Designing a nanobody against an integron gene cassette protein

The target is an integron gene cassette protein from Alteromonadaceae, and the sequence used may be just one domain of it. The site is a mostly helical surface where nonpolar and small side chains lie among polar and charged ones. The binder is a nanobody of 113 residues.

Target sequence: MNRPHSRADHARRNTRRNPLRKSNSAQYENIDKQILALHQAMVKKLIAKPELRQHVIDTIELRYANGQLRHGGYLVWSCLMECIDDTPDSFIEGVLADTPQMRKLRRRTPFVNVLTEQEREQALLG

Starting nanobody: EVQLVESGGGVVQPGGSLRLSCVASRISIKNSIMAWYRQTPGNQRDWLATILTGSLTKYADSVKGRFTVSRDNAKNTVYLQMNSLRPEDTALYYCRDFDNDYWGQGTLVTVSS

This is the structural model for those sequences.
Amino acid sequence: MNRPHSRADHARRNTRRNPLRKSNSAQYENIDKQILALHQAMVKKLIAKPELRQHVIDTIELRYANGQLRHGGYLVWSCLMECIDDTPDSFIEGVLADTPQMRKLRRRTPFVNVLTEQEREQALLG
Amino acid sequence: EVQLVESGGGVVQPGGSLRLSCVASRISIKNSIMAWYRQTPGNQRDWLATILTGSLTKYADSVKGRFTVSRDNAKNTVYLQMNSLRPEDTALYYCRDFDNDYWGQGTLVTVSS
């Protein structure tokens, strides 16, 4: 009987069960909001700076070739990158879509090295 | 569980047209990324067309200009309009959503004299 106790242990255990679950759920929602905020900045920059697009395209192709991106995700990211010049509003809408499928895709975004550290910090501030 | 049912296949002469349908249940196609594939015996499945959320579409070069993908959200149905059909379009045709890892039975299209 070596449990240091009693109310503190029970409160901590109960609190950990309930608040950790709610805290984890709020953390995941916060993470997806941060990812979305980053993509809001990244779509603008990719439209404005065509020289960054080839690195994104290369990332998509590499991940697909290595089995790190499933065929459906490959088609979506490829389609979005092909439309930037002709229909930039469709590119923005597609990348930022509030759907479960697009949230999954943004979590493993091929938009690597698009933002500088300063730009990333600015996007997360709001 | 998500169910996708393809239909509209049949026998058609070269130069003819068919419209395939894909009726979805347990998902809303309005919020889904949908695609069409086809397969001939002994070969891998070939991607044909994708329709993203909204109306943005992408086509394989082999069908561009002849095939059109569209959706009817009220009927929860995705369509593939196939025009100027050729004998090499003979295949089993499948639709898929983005997250679906299985293949159904598909719908058979035969283009022959």
């Amino acid at each position: 009987m070596n449990r240091p106790h009693s109310r503190a242990d029970h409160a901590r255990r109960n609190t950990r069960r309930n608040p950790l679950r709610k805290s984890n759920s709020a953390q995941y929602e916060n993470i997806d909001k941060q990812i979305l905020a980053l993509h809001q900045a990244m779509v603008k920059k990719l439209i404005a700076k065509p020289e960054l697009r080839q690195h994104v395209i290369d990332t998509i192709e590499l991940r697909y070739a290595n089995g790190q991106l499933r065929h459906g995700g490959y088609l979506v990211w490829s389609c979005l990158m092909e439309c930037i010049d002709d229909t930039p509003d469709s590119f923005i809408e597609g990348v930022l879509a509030d759907t479960p499928q697009m949230r999954k895709l943004r979590r493993r975004t091929p938009f690597v090295n698009v933002l500088t550290e300063q730009e990333r910090e600015q996007a997360l501030l709001g | 569980e998500v169910q996708l049912v393809e239909s509209g296949g049949g026998v058609v002469q070269p130069g003819g047209s068919l419209r395939l349908s894909c009726v979805a249940s347990r998902i809303s196609i309005k919020n889904s990324i949908m695609a069409w594939y086809r397969q001939t015996p002994g070969n891998q499945r070939d991607w044909l067309a994708t329709i993203l959320t909204g109306s943005l579409t992408k086509y394989a070069d082999s069908v561009k200009g002849r095939f059109t993908v569209s959706r009817d959200n009220a009927k929860n149905t995705v369509y593939l309009q196939m025009n100027s059909l050729r004998p090499e379009d003979t295949a089993l045709y499948y639709c898929r959503d983005f997250d679906n890892d299985y293949w159904g039975q598909g719908t058979l299209v035969t283009v022959s004299s």

All structures and binding effects described here are computed, not measured. Numbering runs sequentially along each chain and follows no antibody scheme.

At the start, the nanobody's three CDR loops face the target, along with its framework residues Tyr37 and Trp47, which rest on target His71. Each design changes the running best, initially this starting nanobody, and is compared with it.

Design 1. The changes are G54V in CDR2 and N100T in CDR3, where neither original residue has a steady contact with the target. Under this pair, predicted affinity goes up, and both changes are carried forward. Val54 packs against target Glu93, while Thr100 just grazes target Arg70. Valine may add useful surface where glycine offers none, although the two effects cannot be separated.

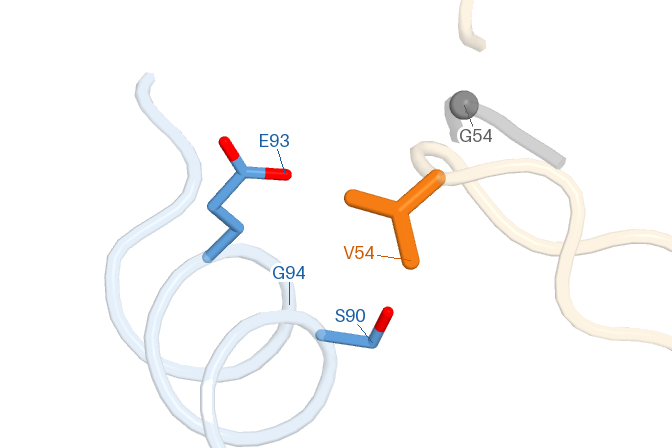
G54V beside target Ser90, Glu93 and Gly94, with old side chains in gray, new ones in orange and target residues in blue. In every panel, a dashed line is a polar contact in that particular model; a bond that most other predictions lack is treated as absent in the text.

Design 2. S28T changes a CDR1 serine with no lasting contact, and D101N replaces a CDR3 aspartate that forms a salt bridge with target Arg70. The predicted outcome is a loss of binding, so the running best stays. Thr28 also makes no steady contact, and Asn101 holds Arg70 by a hydrogen bond alone. Giving up the charge pair is the likelier cause.

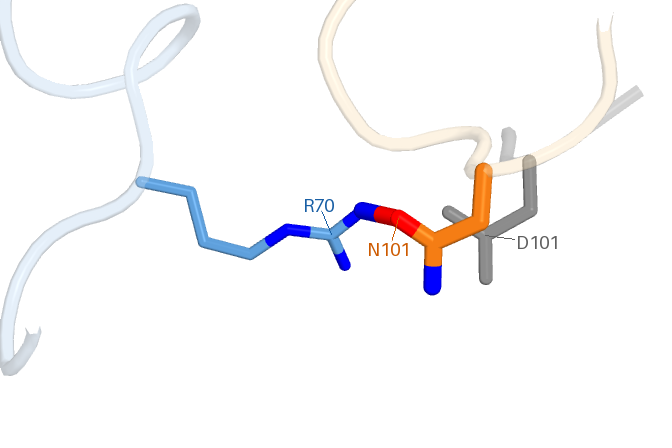
D101N next to target Arg70.

Design 3. F98D replaces a CDR3 phenylalanine that packs against target Gly72, Gly73, Gln101 and Leu105. The variant is expected to bind far less strongly than the running best and is dropped. No reliable bound arrangement emerges. Glycines leave a helix surface open for close packing, and a short, charged aspartate is probably a poor cover for it.

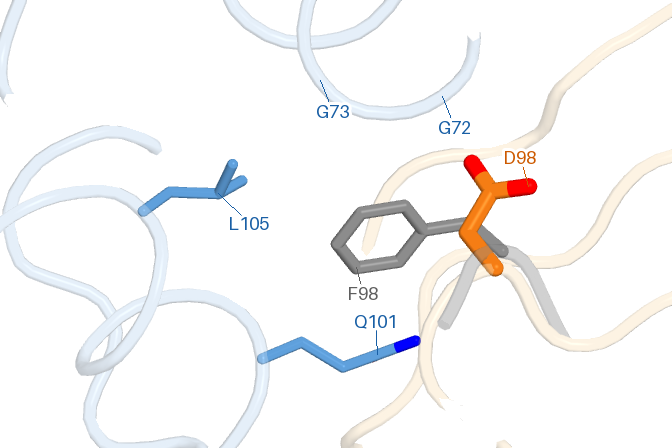
F98D laid onto the earlier design's pose, with target Gly72, Gly73, Gln101 and Leu105.

Design 4. F98Y adds a hydroxyl to that same ring, and T100H replaces the threonine that grazes target Arg70. Under these changes, predicted affinity falls sharply, and neither is kept. Of the ring's partners, Tyr98 retains only Gly72, and His100 has no steady contact. Binder Asp99 gains packing on target Gln101, and binder Arg96 no longer sits near the like charge of Arg70, but these shifts do not compensate. The hydroxyl may fit poorly, though the histidine could share the blame.

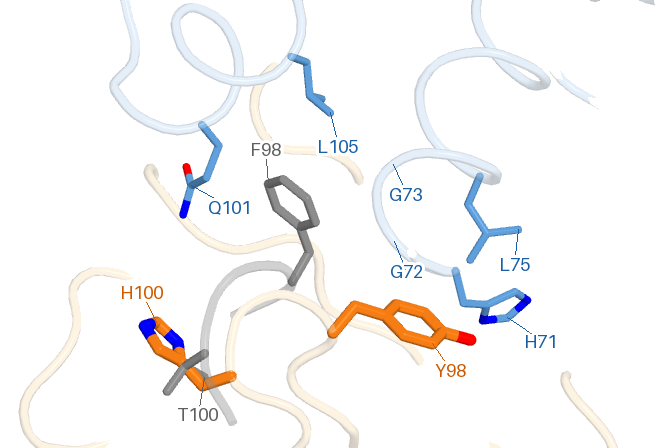
F98Y and T100H with target His71, Gly72, Gly73, Leu75, Gln101 and Leu105.

Design 5. L52Y replaces a CDR2 leucine that rests on target Val76, Cys79 and Leu80. The outcome is a large loss of predicted binding, and leucine stays. The variant cannot be placed on the target with confidence. This nonpolar patch seems matched to leucine's shape, which a long, rigid ring with a polar tip does not reproduce.

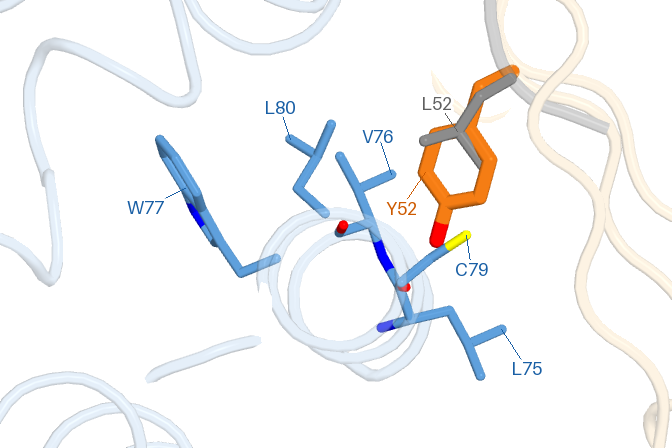
L52Y laid onto the earlier design's pose, with target Leu75, Val76, Trp77, Cys79 and Leu80.

Design 6. T57I changes a CDR2 threonine that brushes target Cys79, and D99K reverses the charge of a CDR3 aspartate that packs and forms a salt bridge with target Lys104. In the model, this variant binds much less strongly than the running best, and it is set aside. Its position on the target is uncertain. Repulsion between the two lysines is plausible, but the isoleucine may also contribute.

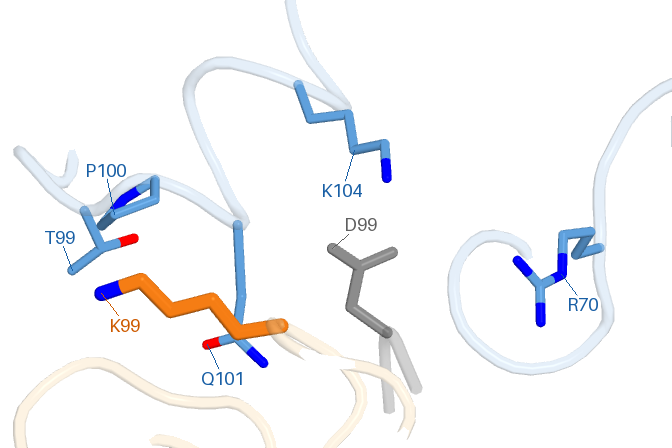
D99K laid onto the earlier design's pose, with target Arg70, Thr99, Pro100, Gln101 and Lys104.

Design 7. I33N replaces a CDR1 isoleucine that packs on target Val76 and Gln101 and makes a backbone hydrogen bond to the latter. Under I33N, computed affinity rises, giving a new running best. Asn33 still packs on Val76 and hydrogen bonds to Gln101. Binder Asn31 now meets target Thr99, and binder Arg96 is no longer close to target Arg70. A small amide probably suits this boundary between nonpolar and polar surface.

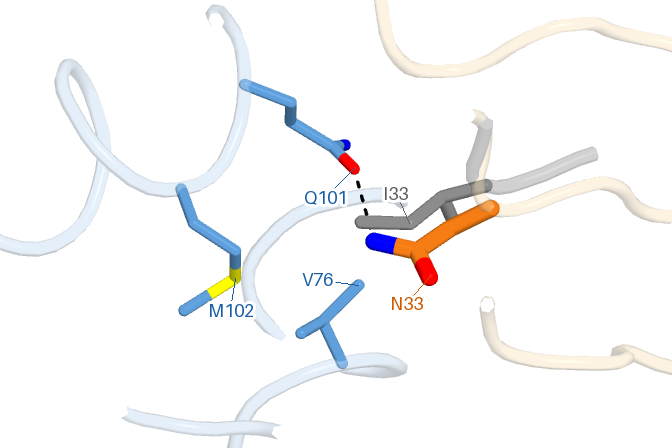
I33N with target Val76, Gln101 and Met102.

Design 8. F98W enlarges the ring, which now lies on target Gly72 and Leu75, and D99L replaces the aspartate, which now packs on target Gln101. The predicted result is a loss of binding, and both changes are discarded. Leu99 keeps the Gln101 contact, but Trp98 reaches only Gly72. The larger ring may seat less well, although removing the aspartate's charge could also matter.

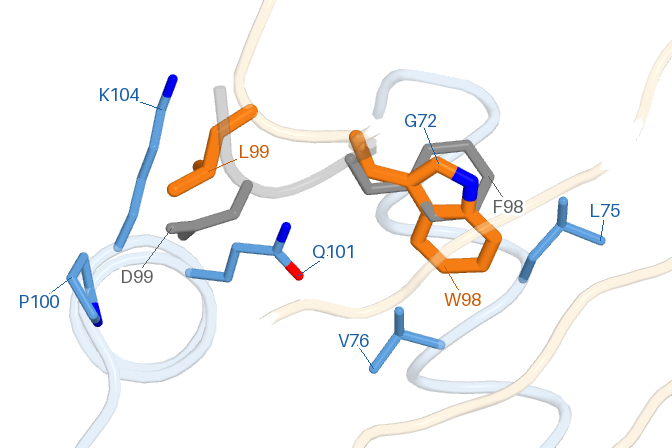
F98W and D99L with target Gly72, Leu75, Val76, Pro100, Gln101 and Lys104.

Design 9. L52F puts a ring in place of the leucine on target Val76, Cys79 and Leu80, and D99S shortens the residue touching target Gln101. The variant is predicted to bind far more weakly than the running best, which stands. No dependable complex is obtained. The serine's share is unknown, but the resemblance to design 5 suggests that position 52 accommodates aromatic rings poorly, even without a hydroxyl.

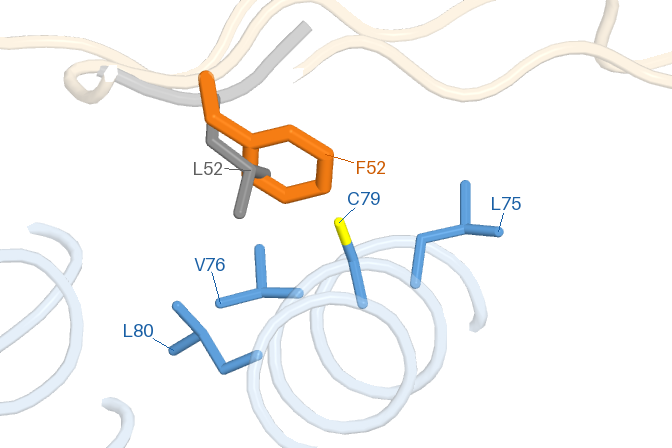
L52F with target Leu75, Val76, Cys79 and Leu80.

Design 10. N33L removes the amide that packs on target Val76 and bonds to target Gln101, and F98R replaces the ring on target Gly72 and Leu75. Under this pair, modelled affinity drops steeply, and neither change survives. Again the binding arrangement is unresolved. Leucine has no side-chain hydrogen bond to offer, and arginine brings charge to a largely nonpolar spot, so either could be responsible.

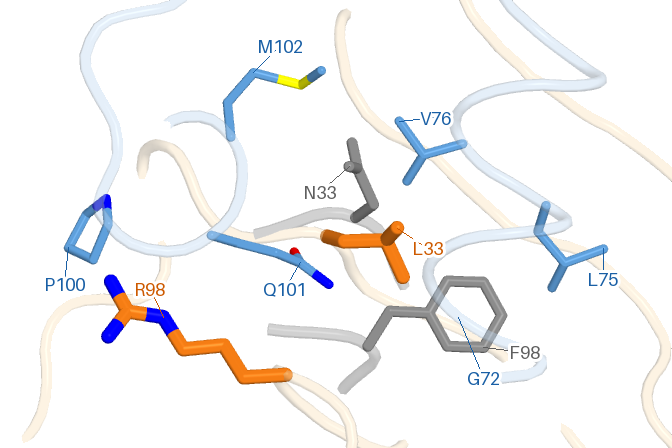
F98R and N33L with target Gly72, Leu75, Val76, Pro100, Gln101 and Met102.

Design 11. L52A trims the leucine on target Val76, Cys79 and Leu80 to a methyl group. The outcome is a large predicted loss of binding, so leucine is retained. Ala52 has no steady contact, and binder Asn31 loses target Thr99. Alanine appears too short to reach the patch, so this position seems sensitive to too little bulk as well as too much.

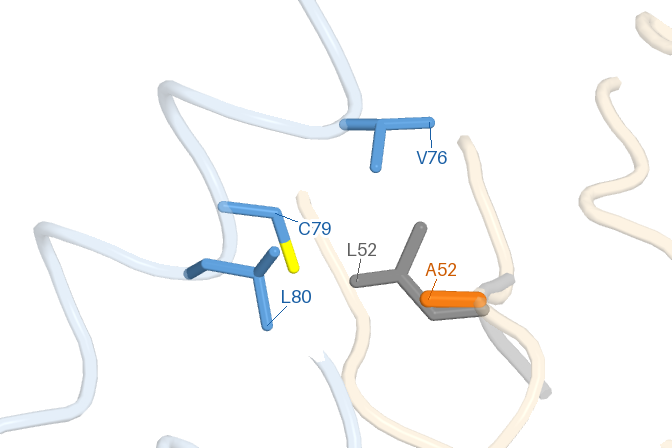
L52A with target Val76, Cys79 and Leu80.

Design 12. V54L lengthens the CDR2 valine that now packs on target Glu93 and Gly94. It seems from the calculation that the variant binds much less strongly than the running best, and valine stays. Leu54 touches Ser90 and Glu93 but not Gly94. The compact valine may nestle better against the glycine, though this modest shift hardly explains so large an effect.

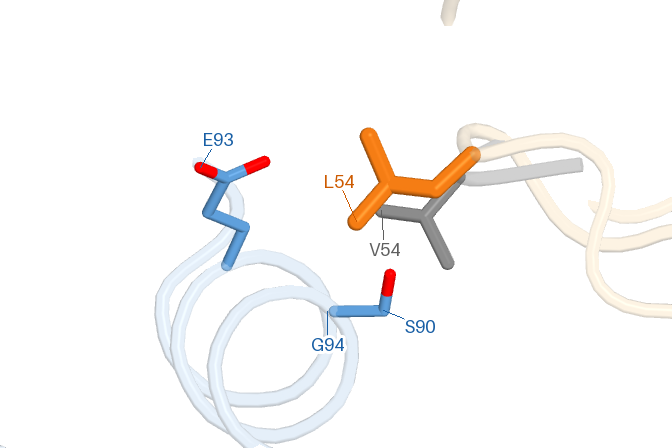
V54L with target Ser90, Glu93 and Gly94.

Design 13. T57I again replaces the threonine brushing target Cys79, now alongside K58R, at a CDR2 lysine that packs on target Leu75 and Cys79 and pairs with target Glu82. Under these changes, predicted affinity goes down, and both are dropped. Ile57 has no steady contact. Arg58 keeps the salt bridge and packs on Cys79 and Glu82, but leaves Leu75. Either lost contact might account for the decline.

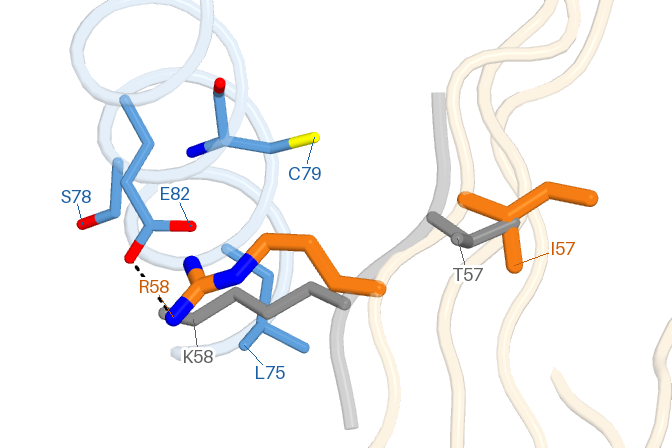
K58R and T57I with target Leu75, Ser78, Cys79 and Glu82.

Design 14. L56A shortens a CDR2 leucine lying on target Cys83 and Ser90, and D99G removes the side chain that packs on target Gln101. The predicted outcome is a gain in binding, and this becomes the running best. Ala56 keeps Cys83, and Gly99 only skims Gln101. Binder Val54 gains target Ser90 and binder Lys58 gains target Ser78, while binder Asn31 loses target Thr99. Less bulk may let CDR2 settle closer, or glycine may ease the shape of CDR3.

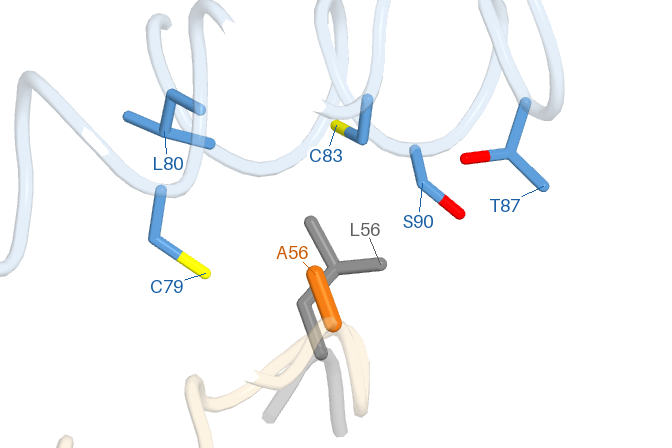
L56A with target Cys79, Leu80, Cys83, Thr87 and Ser90.

Design 15. T50S removes a methyl group from a CDR2 threonine in light contact with target Leu75. The variant is expected to bind far less strongly than the running best and is not kept. Ser50 touches Leu75 just as lightly, but the salt bridge from binder Asp101 to target Arg70 disappears. The local contacts do not explain this; perhaps the branched threonine helps orient the binding face.

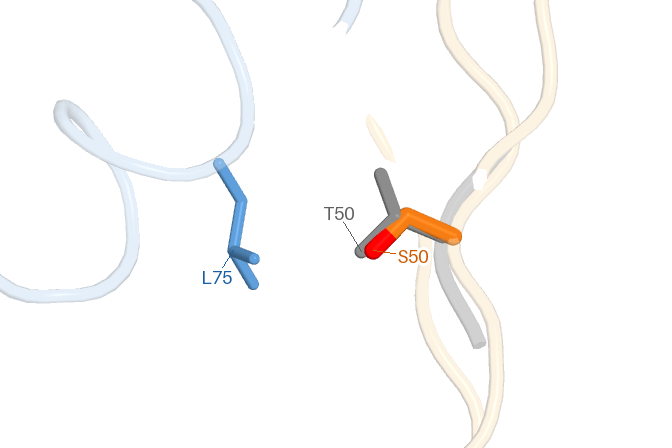
T50S next to target Leu75.

Design 16. S32E changes a CDR1 serine with no steady contact, and F98L replaces the ring on target Gly72 and Leu75. Under this pair, computed affinity goes up, and both changes are adopted. Glu32 makes no lasting contact either. Leu98 keeps both partners and adds a backbone hydrogen bond to target Gln101, although binder Trp47 loses target His71 and binder Lys58 loses target Ser78. Leucine may preserve the nonpolar packing while letting the backbone approach, but an indirect effect of the glutamate remains possible.

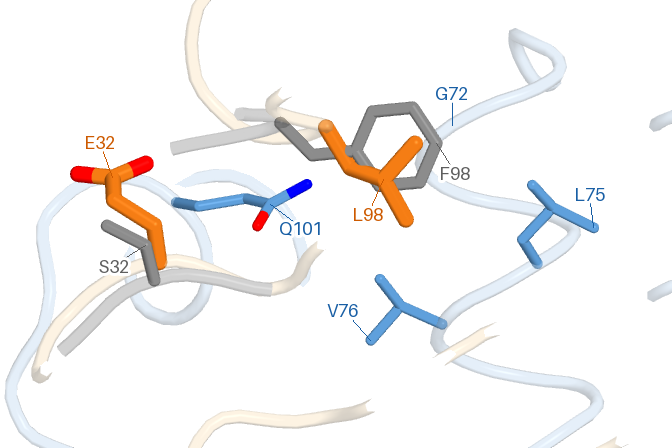
F98L and S32E with target Gly72, Leu75, Val76 and Gln101.

Design 17. N33H replaces the asparagine that meets target Val76 and Gln101, and L52M replaces the leucine on target Val76, Cys79 and Leu80. The outcome is a large loss of predicted binding, leaving the running best in place. His33 touches both partners but makes no hydrogen bond, and Met52 loses Val76. Binder Val54 also leaves target Gly94, binder Ala56 leaves target Cys83, and the backbone bond from binder Leu98 is gone. One or both changes appear to unseat the wider interface.

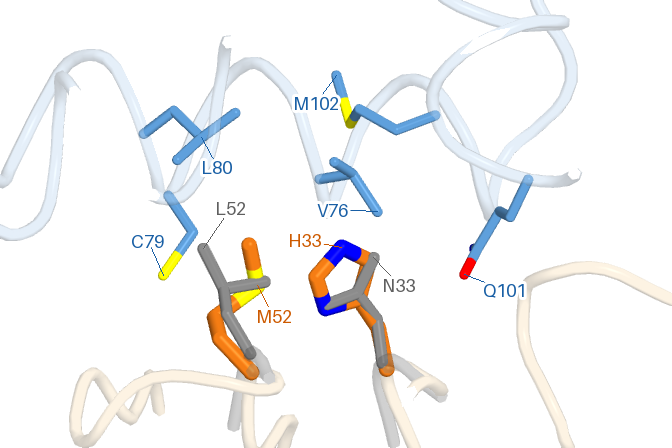
L52M and N33H with target Val76, Cys79, Leu80, Gln101 and Met102.

The overall best is design 16, which carries S32E, I33N, G54V, L56A, F98L, D99G and N100T. It is predicted to bind far more strongly than the starting nanobody, and its interface is modelled with confidence.

Final nanobody: EVQLVESGGGVVQPGGSLRLSCVASRISIKNENMAWYRQTPGNQRDWLATILTVSATKYADSVKGRFTVSRDNAKNTVYLQMNSLRPEDTALYYCRDLGTDYWGQGTLVTVSS

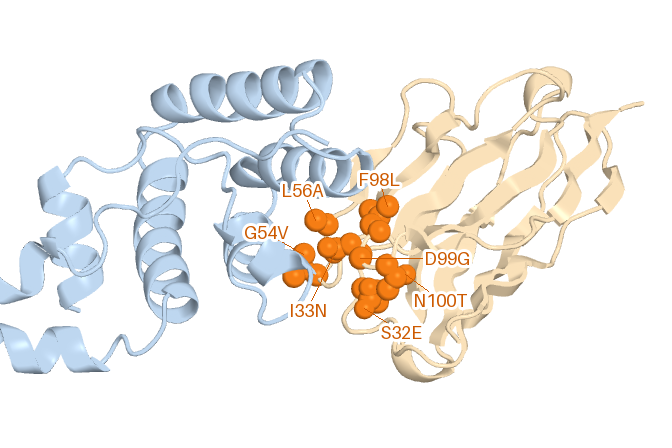
The final complex, with the target in pale blue, the binder in pale orange and side chains that differ from the start as orange spheres.

Against this target, the predictions favor closely fitted, mostly aliphatic side chains on the helical surface. Binder Leu52 covers target Val76, Cys79 and Leu80, and every design that replaces it fares much worse. Binder position 98 suits leucine, or the original phenylalanine, over target Gly72 and Leu75. The favored CDR2 also has a compact Val54 against target Ser90, Glu93 and Gly94, a small Ala56 against target Cys83, and Thr50 retained beside target Cys79. Framework Trp47 adds packing on target Leu75.

Around this core, the predictions favor specific polar partners: binder Asn33 for target Gln101, binder Tyr37 for target His71, binder Lys58 for target Glu82, and binder Asp101 for target Arg70. Binder position 99 can do without a side chain, at least alongside Ala56. The changes to avoid are rings or truncation at binder position 52, charge at 98, leucine at 54 and serine at 50. With less certainty, because they are tested only in pairs, the predictions also disfavor methionine at 52, larger rings at 98, leucine or histidine at 33, isoleucine at 57, arginine at 58, lysine at 99 and removal of the negative charge at 101.